An arginine on one helix of the target, a putative endonuclease from Alphaproteobacteria, offered a positive charge beside a patch of aromatic and leucine side chains. The binder facing it was an antibody Fv. Every structure and binding effect described here came from computer prediction rather than measurement.

The target sequence was: MSGVVYMMSDKPRGVIYTGVTSDLESRIFDHRNALQKGYTERYRAKNLVWFETHPNIVLAIQREKSLKRYMREWKIRLIEELNPTWMDLYERINEIANAYRPHENTRKWGDYN

The starting antibody was: VH: EVQLVESGGGLIQPGGSLRLSCAASGFNIRLFYMSWVRQAPGKGLEWVSVITDSDNTTYADSVKGRFTISRDNSKNTLYLQMSSLRAEDTAVYYCARTNGGPLAYWGQGTMVTVSS VL: DIQMTQSPFTLSASVGDRVTITCRASQSIGFALNWYQQKPGKAPKLLIYAVNLLRSGVPSRFSGSESGTDFTLTISSLQPEDFATYYCQQTYSYPFTFGQGTKVEIK

Numbering runs sequentially along each chain. Antibody residues are marked heavy-chain or light-chain, and unmarked residues belong to the target. The arginine was R63, and the heavy chain reached from it across Y70, W74 and L78 to E81. The light chain covered the strand around F51 and the region of R92 and I96. This antibody was the first working design, the one on which substitutions were made and against which they were judged.

Round one combined heavy-chain L31R and F32Y, in CDR-H1, with light-chain R55Q, in CDR-L2. The leucine had touched Y70 and W74 and hydrogen-bonded to R63 through its backbone, the phenylalanine had rested on L78, and the arginine on L82. The variant ranked far worse, and the prediction could not place it reliably. A charge in the aromatic patch may have hurt, though the three changes could not be separated.

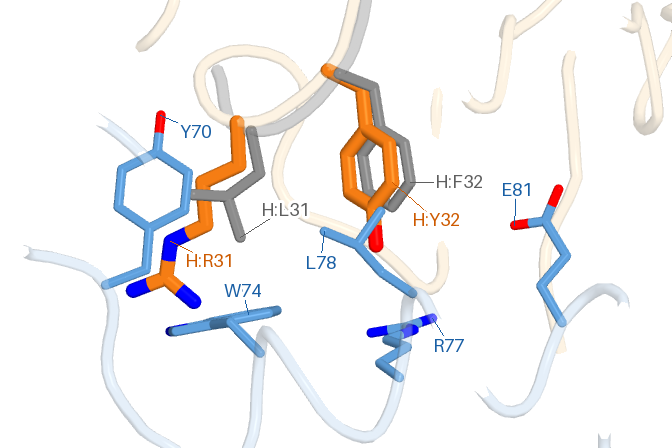
Heavy-chain L31R and F32Y on the earlier pose near Y70, W74 and L78, with old side chains gray, new ones orange and target residues blue. Throughout, dashed lines are the polar contacts of just the one model drawn; the description keeps to bonds found in a majority of the models.

Round two tried heavy-chain Y105R in CDR-H3, where the tyrosine had leaned on E81. This was predicted to be beneficial and became the working design. The arginine formed a salt bridge with E81, probably a better match for a carboxylate than an aromatic ring had been. Elsewhere, heavy-chain R30 gained contact with W74, and heavy-chain L31 with L78.

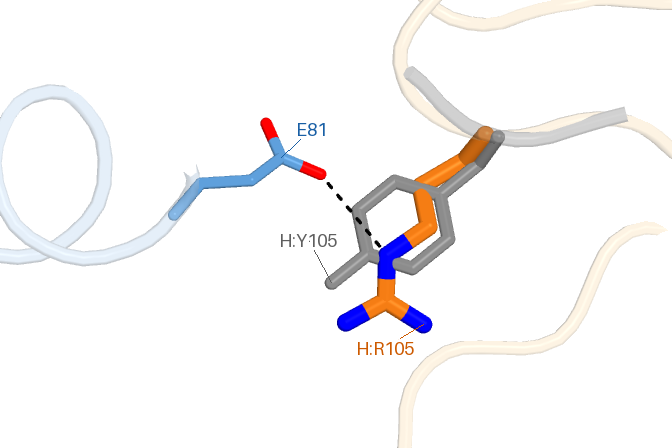
Heavy-chain Y105R beside E81.

Round three brought heavy-chain Y33F and D53N together with light-chain R55D. The tyrosine had hydrogen-bonded to H54 and touched R63. The aspartate, in CDR-H2, had a salt bridge to R63 and a hydrogen bond to Y70, while the arginine now paired with E81 as well as touching L82. The set ranked far lower, with no dependable binding mode. Removing the charge opposite R63 and placing an acid near E81 were both plausible causes.

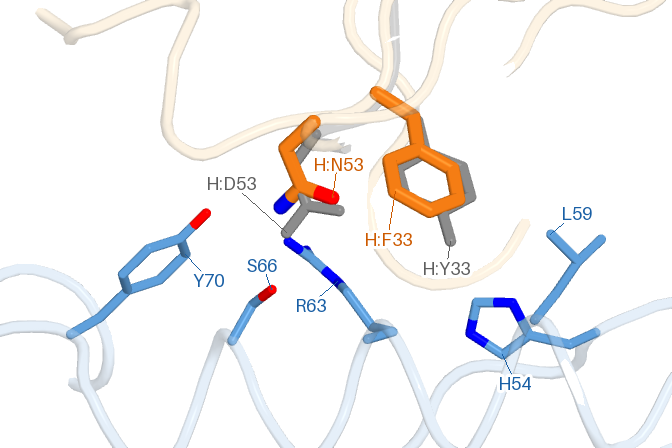
Heavy-chain Y33F and D53N on the earlier pose, near H54, R63 and Y70.

In round four, heavy-chain N99Y replaced a CDR-H3 asparagine that hydrogen-bonded to W50, E81 and the backbone of L78 and lay against L82. It ranked worse. The tyrosine touched all of these and E52 but made no hydrogen bonds, and heavy-chain G100 lost its backbone bond to T53. The ring may have been too bulky for this space between strand and helix.

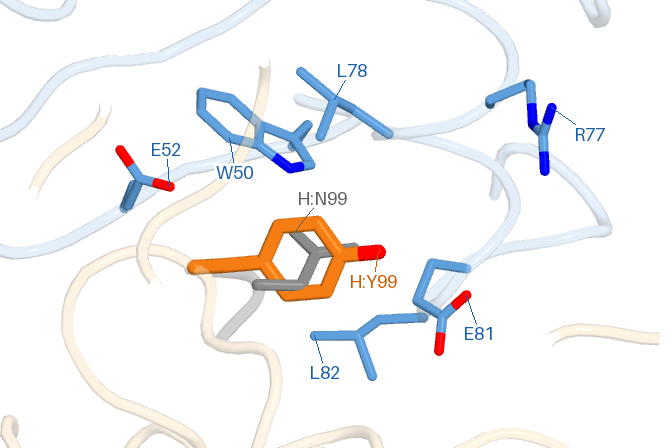
Heavy-chain N99Y among W50, E52, L78, E81 and L82.

Round five tested light-chain T91D, at a CDR-L3 threonine that only grazed T53. The substitution was predicted to be strongly deleterious, and no reliable complex emerged. So faint a contact did not explain the result, although a charge with little access to water could have been costly.

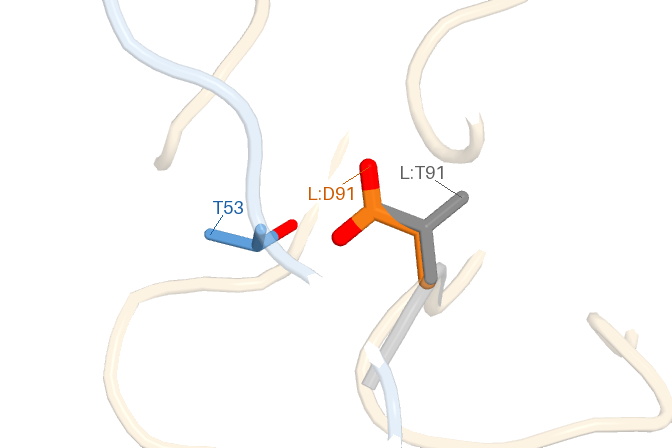
Light-chain T91D on the earlier pose, near T53.

Round six made light-chain R55V, changing the arginine that paired with E81 and touched L82. The effect was predicted to be neutral, and the working design stayed. Valine kept the L82 contact without the salt bridge, and some contacts with Q62 and T53 lapsed elsewhere. Perhaps heavy-chain R97 and R105 already gave E81 enough positive charge.

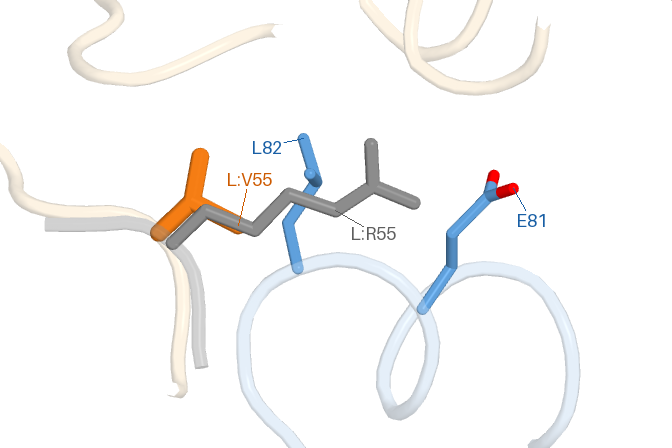
Light-chain R55V beside E81 and L82.

Round seven joined light-chain I29V, F31L and Y49D. In CDR-L1, the isoleucine had no consistent target contact, whereas the phenylalanine lay against F51, T53, I93 and I96. The framework tyrosine had rested on L82. This variant ranked far worse and docked differently, with the leucine on the target's Y100, the aspartate brushing W109 and the valine still out of contact. Losing the aromatic rings probably loosened the hold on the original hydrophobic surface, but neither loss was tested alone.

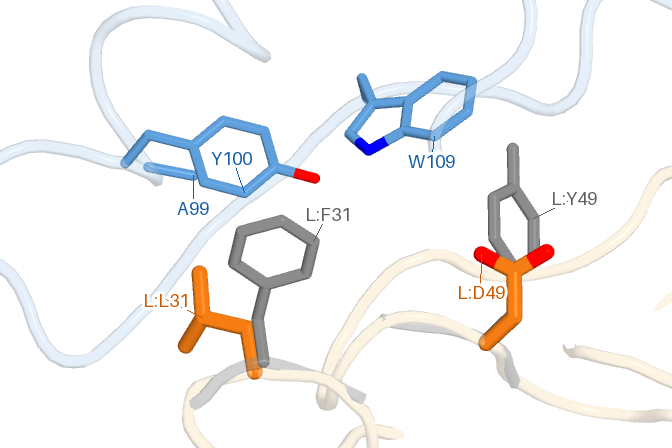
Light-chain F31L and Y49D near A99, Y100 and W109, with the old binder laid onto the new pose.

Round eight turned to light-chain Y94A in CDR-L3, whose tyrosine had rested on P55. The variant ranked lower. Alanine made no lasting contact, and contacts with Q62 and T53 slipped elsewhere. Aromatic rings sit well against proline, and a methyl group was presumably too short to substitute.

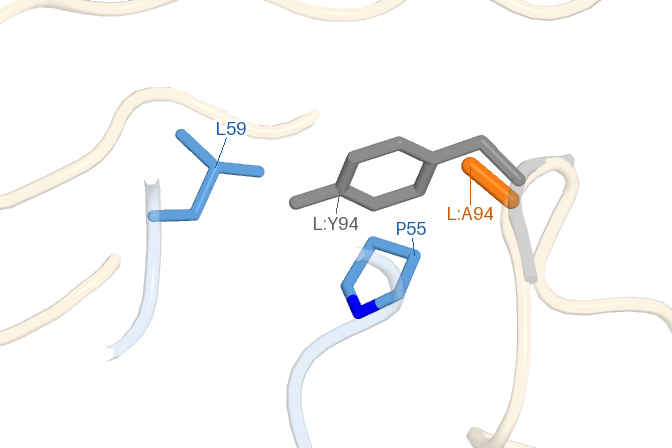
Light-chain Y94A near P55 and L59.

Round nine combined heavy-chain N99Q with light-chain F31W and A50M. The asparagine had bonded to W50, L78 and E81, the phenylalanine had covered the patch from F51 to I96, and the CDR-L2 alanine had touched F51. Together they were predicted to be strongly deleterious. Glutamine kept only the hydrogen bond to the L78 backbone, tryptophan missed I93, and methionine stayed on F51 while light-chain L53 lost it. All three side chains had grown, which suggested crowding without identifying a culprit.

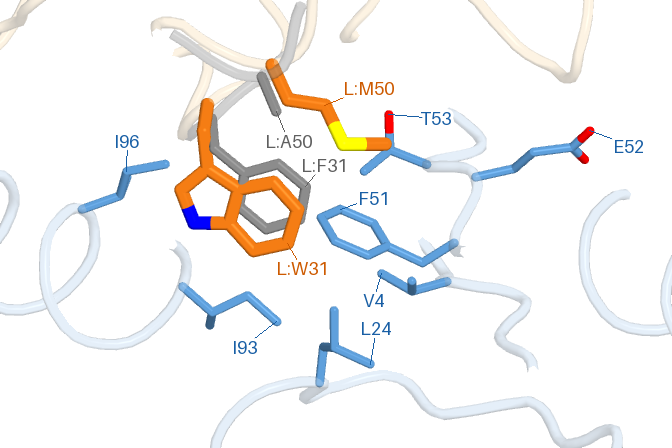
Light-chain F31W and A50M near F51, T53, I93 and I96.

Round ten made heavy-chain D53S alone, at the aspartate that engaged R63 and Y70. It ranked far lower, and the antibody could not be positioned with confidence. Serine is short and uncharged, so it presumably could not stand in for the salt bridge.

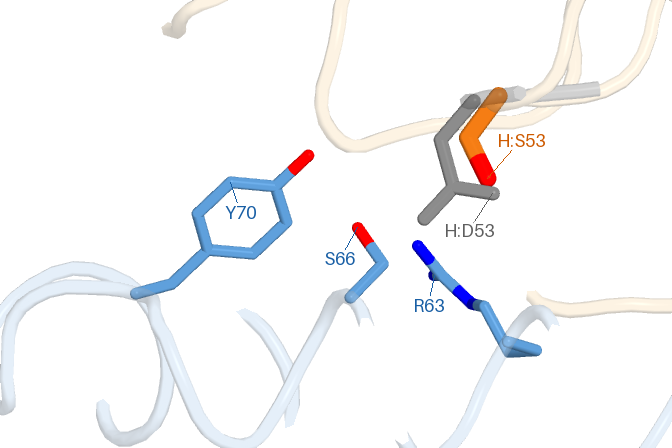
Heavy-chain D53S near R63, S66 and Y70.

Round eleven introduced light-chain G30P in CDR-L1, where the glycine backbone had hydrogen-bonded to the target's Y100. The result ranked worse. Proline touched Y100 without that bond. Light-chain Y92 gained contact with S2, but heavy-chain links to T53, Q62 and E81 were lost. Proline has no backbone NH and restricts a loop's shape, and either property could have mattered.

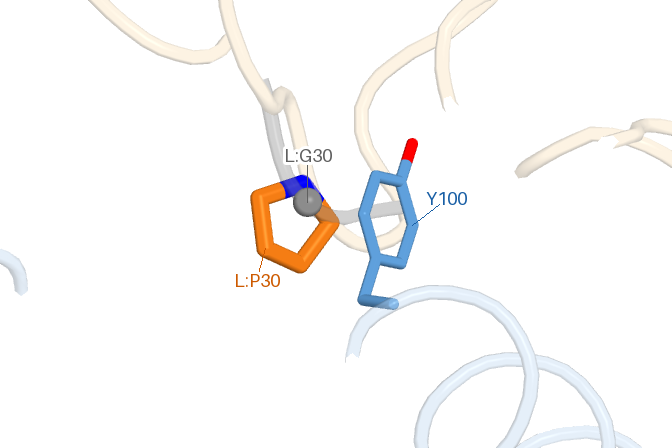
Light-chain G30P beside the target's Y100.

Round twelve returned to the partner of R63 and Y70 with heavy-chain D53Y. This was predicted to be highly deleterious, leaving no trustworthy docking. Tyrosine can lie against an arginine, but here it likely added bulk while removing a useful charge.

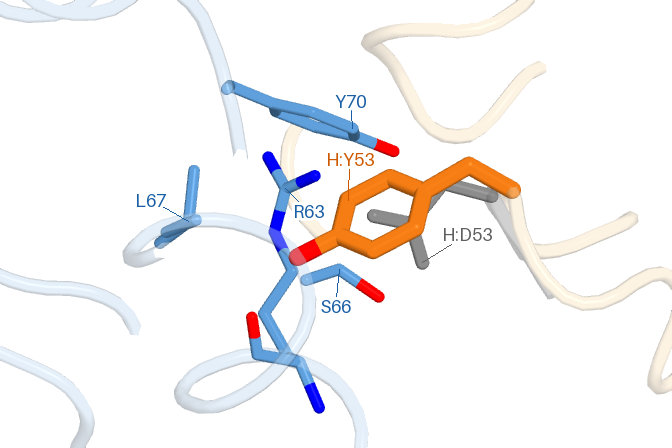
Heavy-chain D53Y on the earlier pose, near R63, S66, L67 and Y70.

Round thirteen tried heavy-chain L31K. The leucine had nestled against Y70, W74 and L78, with its backbone bonded to R63. The variant ranked far worse and had no convincing placement. Like the arginine in round one, lysine would have brought positive charge into a hydrophobic patch near R63, a likely mismatch.

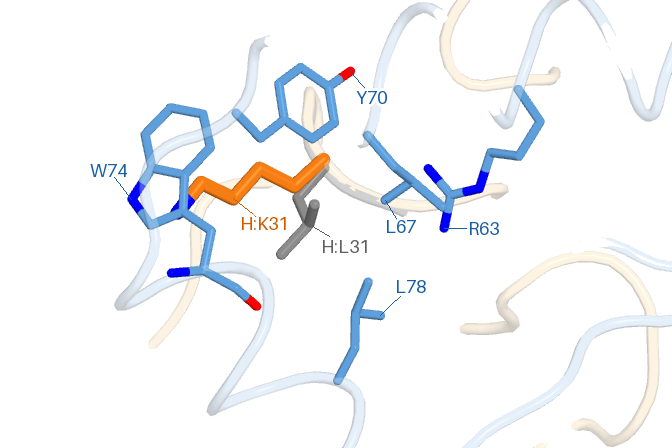
Heavy-chain L31K on the earlier pose, near R63, Y70, W74 and L78.

In round fourteen, heavy-chain D53Q put an amide in place of the carboxylate that bound R63 and Y70. It ranked far lower, again without a reliable complex. Glutamine can hydrogen-bond, but it shares a lack of charge with serine, tyrosine and asparagine, so the salt bridge seemed to be what this position needed.

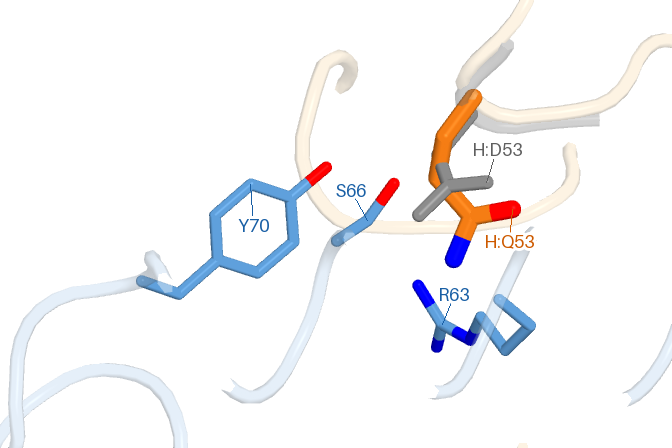
Heavy-chain D53Q on the earlier pose, near R63, S66 and Y70.

Round fifteen combined heavy-chain Y33L and N56T with light-chain N52L. The CDR-H1 tyrosine had bonded to H54 and touched R63, and the CDR-H2 asparagine had bonded to Q62 and touched L59. The CDR-L2 asparagine had lain on I96, with a backbone bond to R92. The trio ranked higher and became the working design.

Heavy-chain L33 kept R63 but let go of H54, and heavy-chain T56 preserved the asparagine's contacts. Light-chain L52 kept the earlier contacts and also packed against R92. Nonpolar side chains may have suited I96 and the hydrocarbon stems of these arginines, though this round could not divide the credit. Heavy-chain N99 lost its bonds to W50 and L78, so those appeared dispensable.

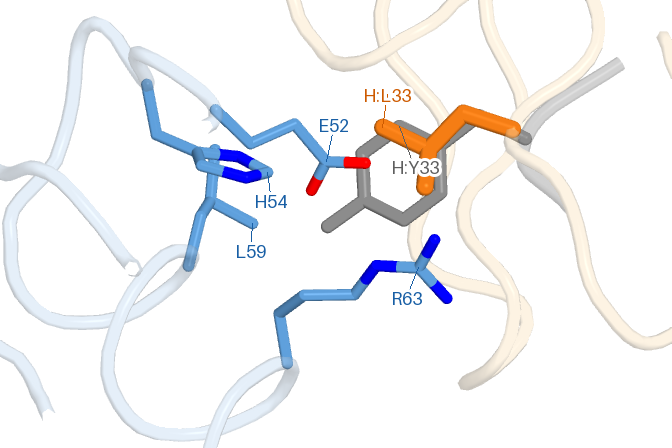
Heavy-chain Y33L near E52, H54, L59 and R63.

Round sixteen made heavy-chain L33Y, restoring tyrosine where the leucine had touched R63. The reversal was predicted to be deleterious. Tyrosine lay against H54 instead, while heavy-chain T56 lost L59 and heavy-chain N99 lost L82. This isolated a preference for leucine in the new background, perhaps because the smaller side chain let neighbouring loops settle closer.

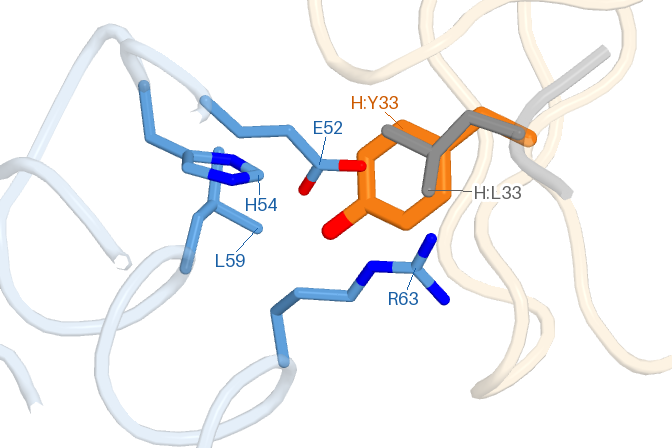
Heavy-chain L33Y near E52, H54, L59 and R63.

Round seventeen grouped heavy-chain N28D and N99Y with light-chain T91D. The first asparagine, in CDR-H1, had just brushed W74, the second had touched L82, and the threonine had grazed T53. The combination ranked worse. Both aspartates made only glancing contacts, the heavy-chain one with W74 and the light-chain one with T53 and P55. The tyrosine spread over W50, L78, E81 and L82. The latter two substitutions had each ranked lower alone and may have done harm again, although this time the antibody retained a pose.

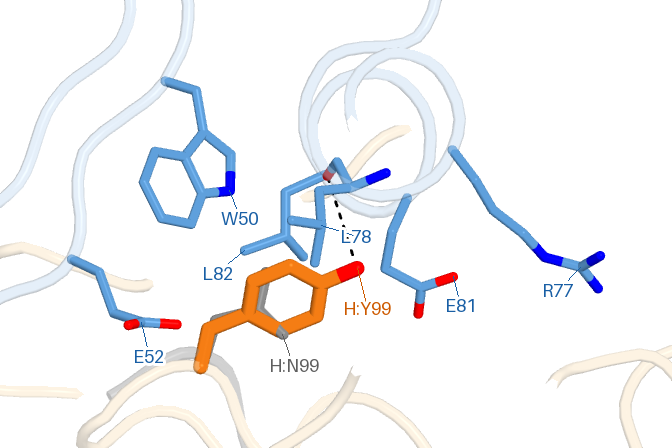
Heavy-chain N99Y among W50, L78, E81 and L82.

The best design overall was the one from round fifteen, carrying heavy-chain Y33L, N56T and Y105R and light-chain N52L. It ranked far better than the start, with moderate confidence in its predicted interface.

Its sequence was: VH: EVQLVESGGGLIQPGGSLRLSCAASGFNIRLFLMSWVRQAPGKGLEWVSVITDSDTTTYADSVKGRFTISRDNSKNTLYLQMSSLRAEDTAVYYCARTNGGPLARWGQGTMVTVSS VL: DIQMTQSPFTLSASVGDRVTITCRASQSIGFALNWYQQKPGKAPKLLIYAVLLLRSGVPSRFSGSESGTDFTLTISSLQPEDFATYYCQQTYSYPFTFGQGTKVEIK

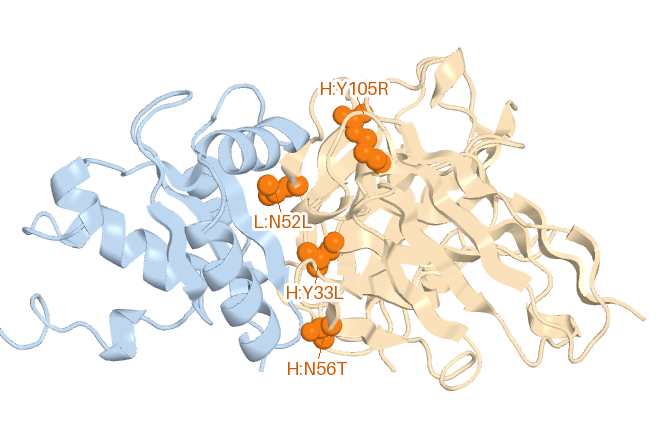
The whole final complex, with the target pale blue, the binder pale orange and side chains that differ from the start as orange spheres.

Around R63, the predictions favored aspartate at heavy-chain 53, leucine over tyrosine at heavy-chain 33, and leucine at heavy-chain 31 against Y70, W74 and L78. At E81 they favored arginine at heavy-chain 105, alongside heavy-chain R97, while light-chain 55 tolerated valine. Light-chain Y94 was preferred over alanine on P55. The best design also covered the hydrophobic surface of F51, L82 and I96 with light-chain F31, Y49 and L52 and met Q62 with heavy-chain T56, though none of these was tested singly.

The predictions disfavored an uncharged residue at heavy-chain 53, a positive charge at heavy-chain 31, a bulky ring at heavy-chain 99, proline at light-chain 30 and aspartate at light-chain 91. In these models, the target wanted opposite charges facing R63 and E81, with closely fitting nonpolar side chains over its hydrophobic patches.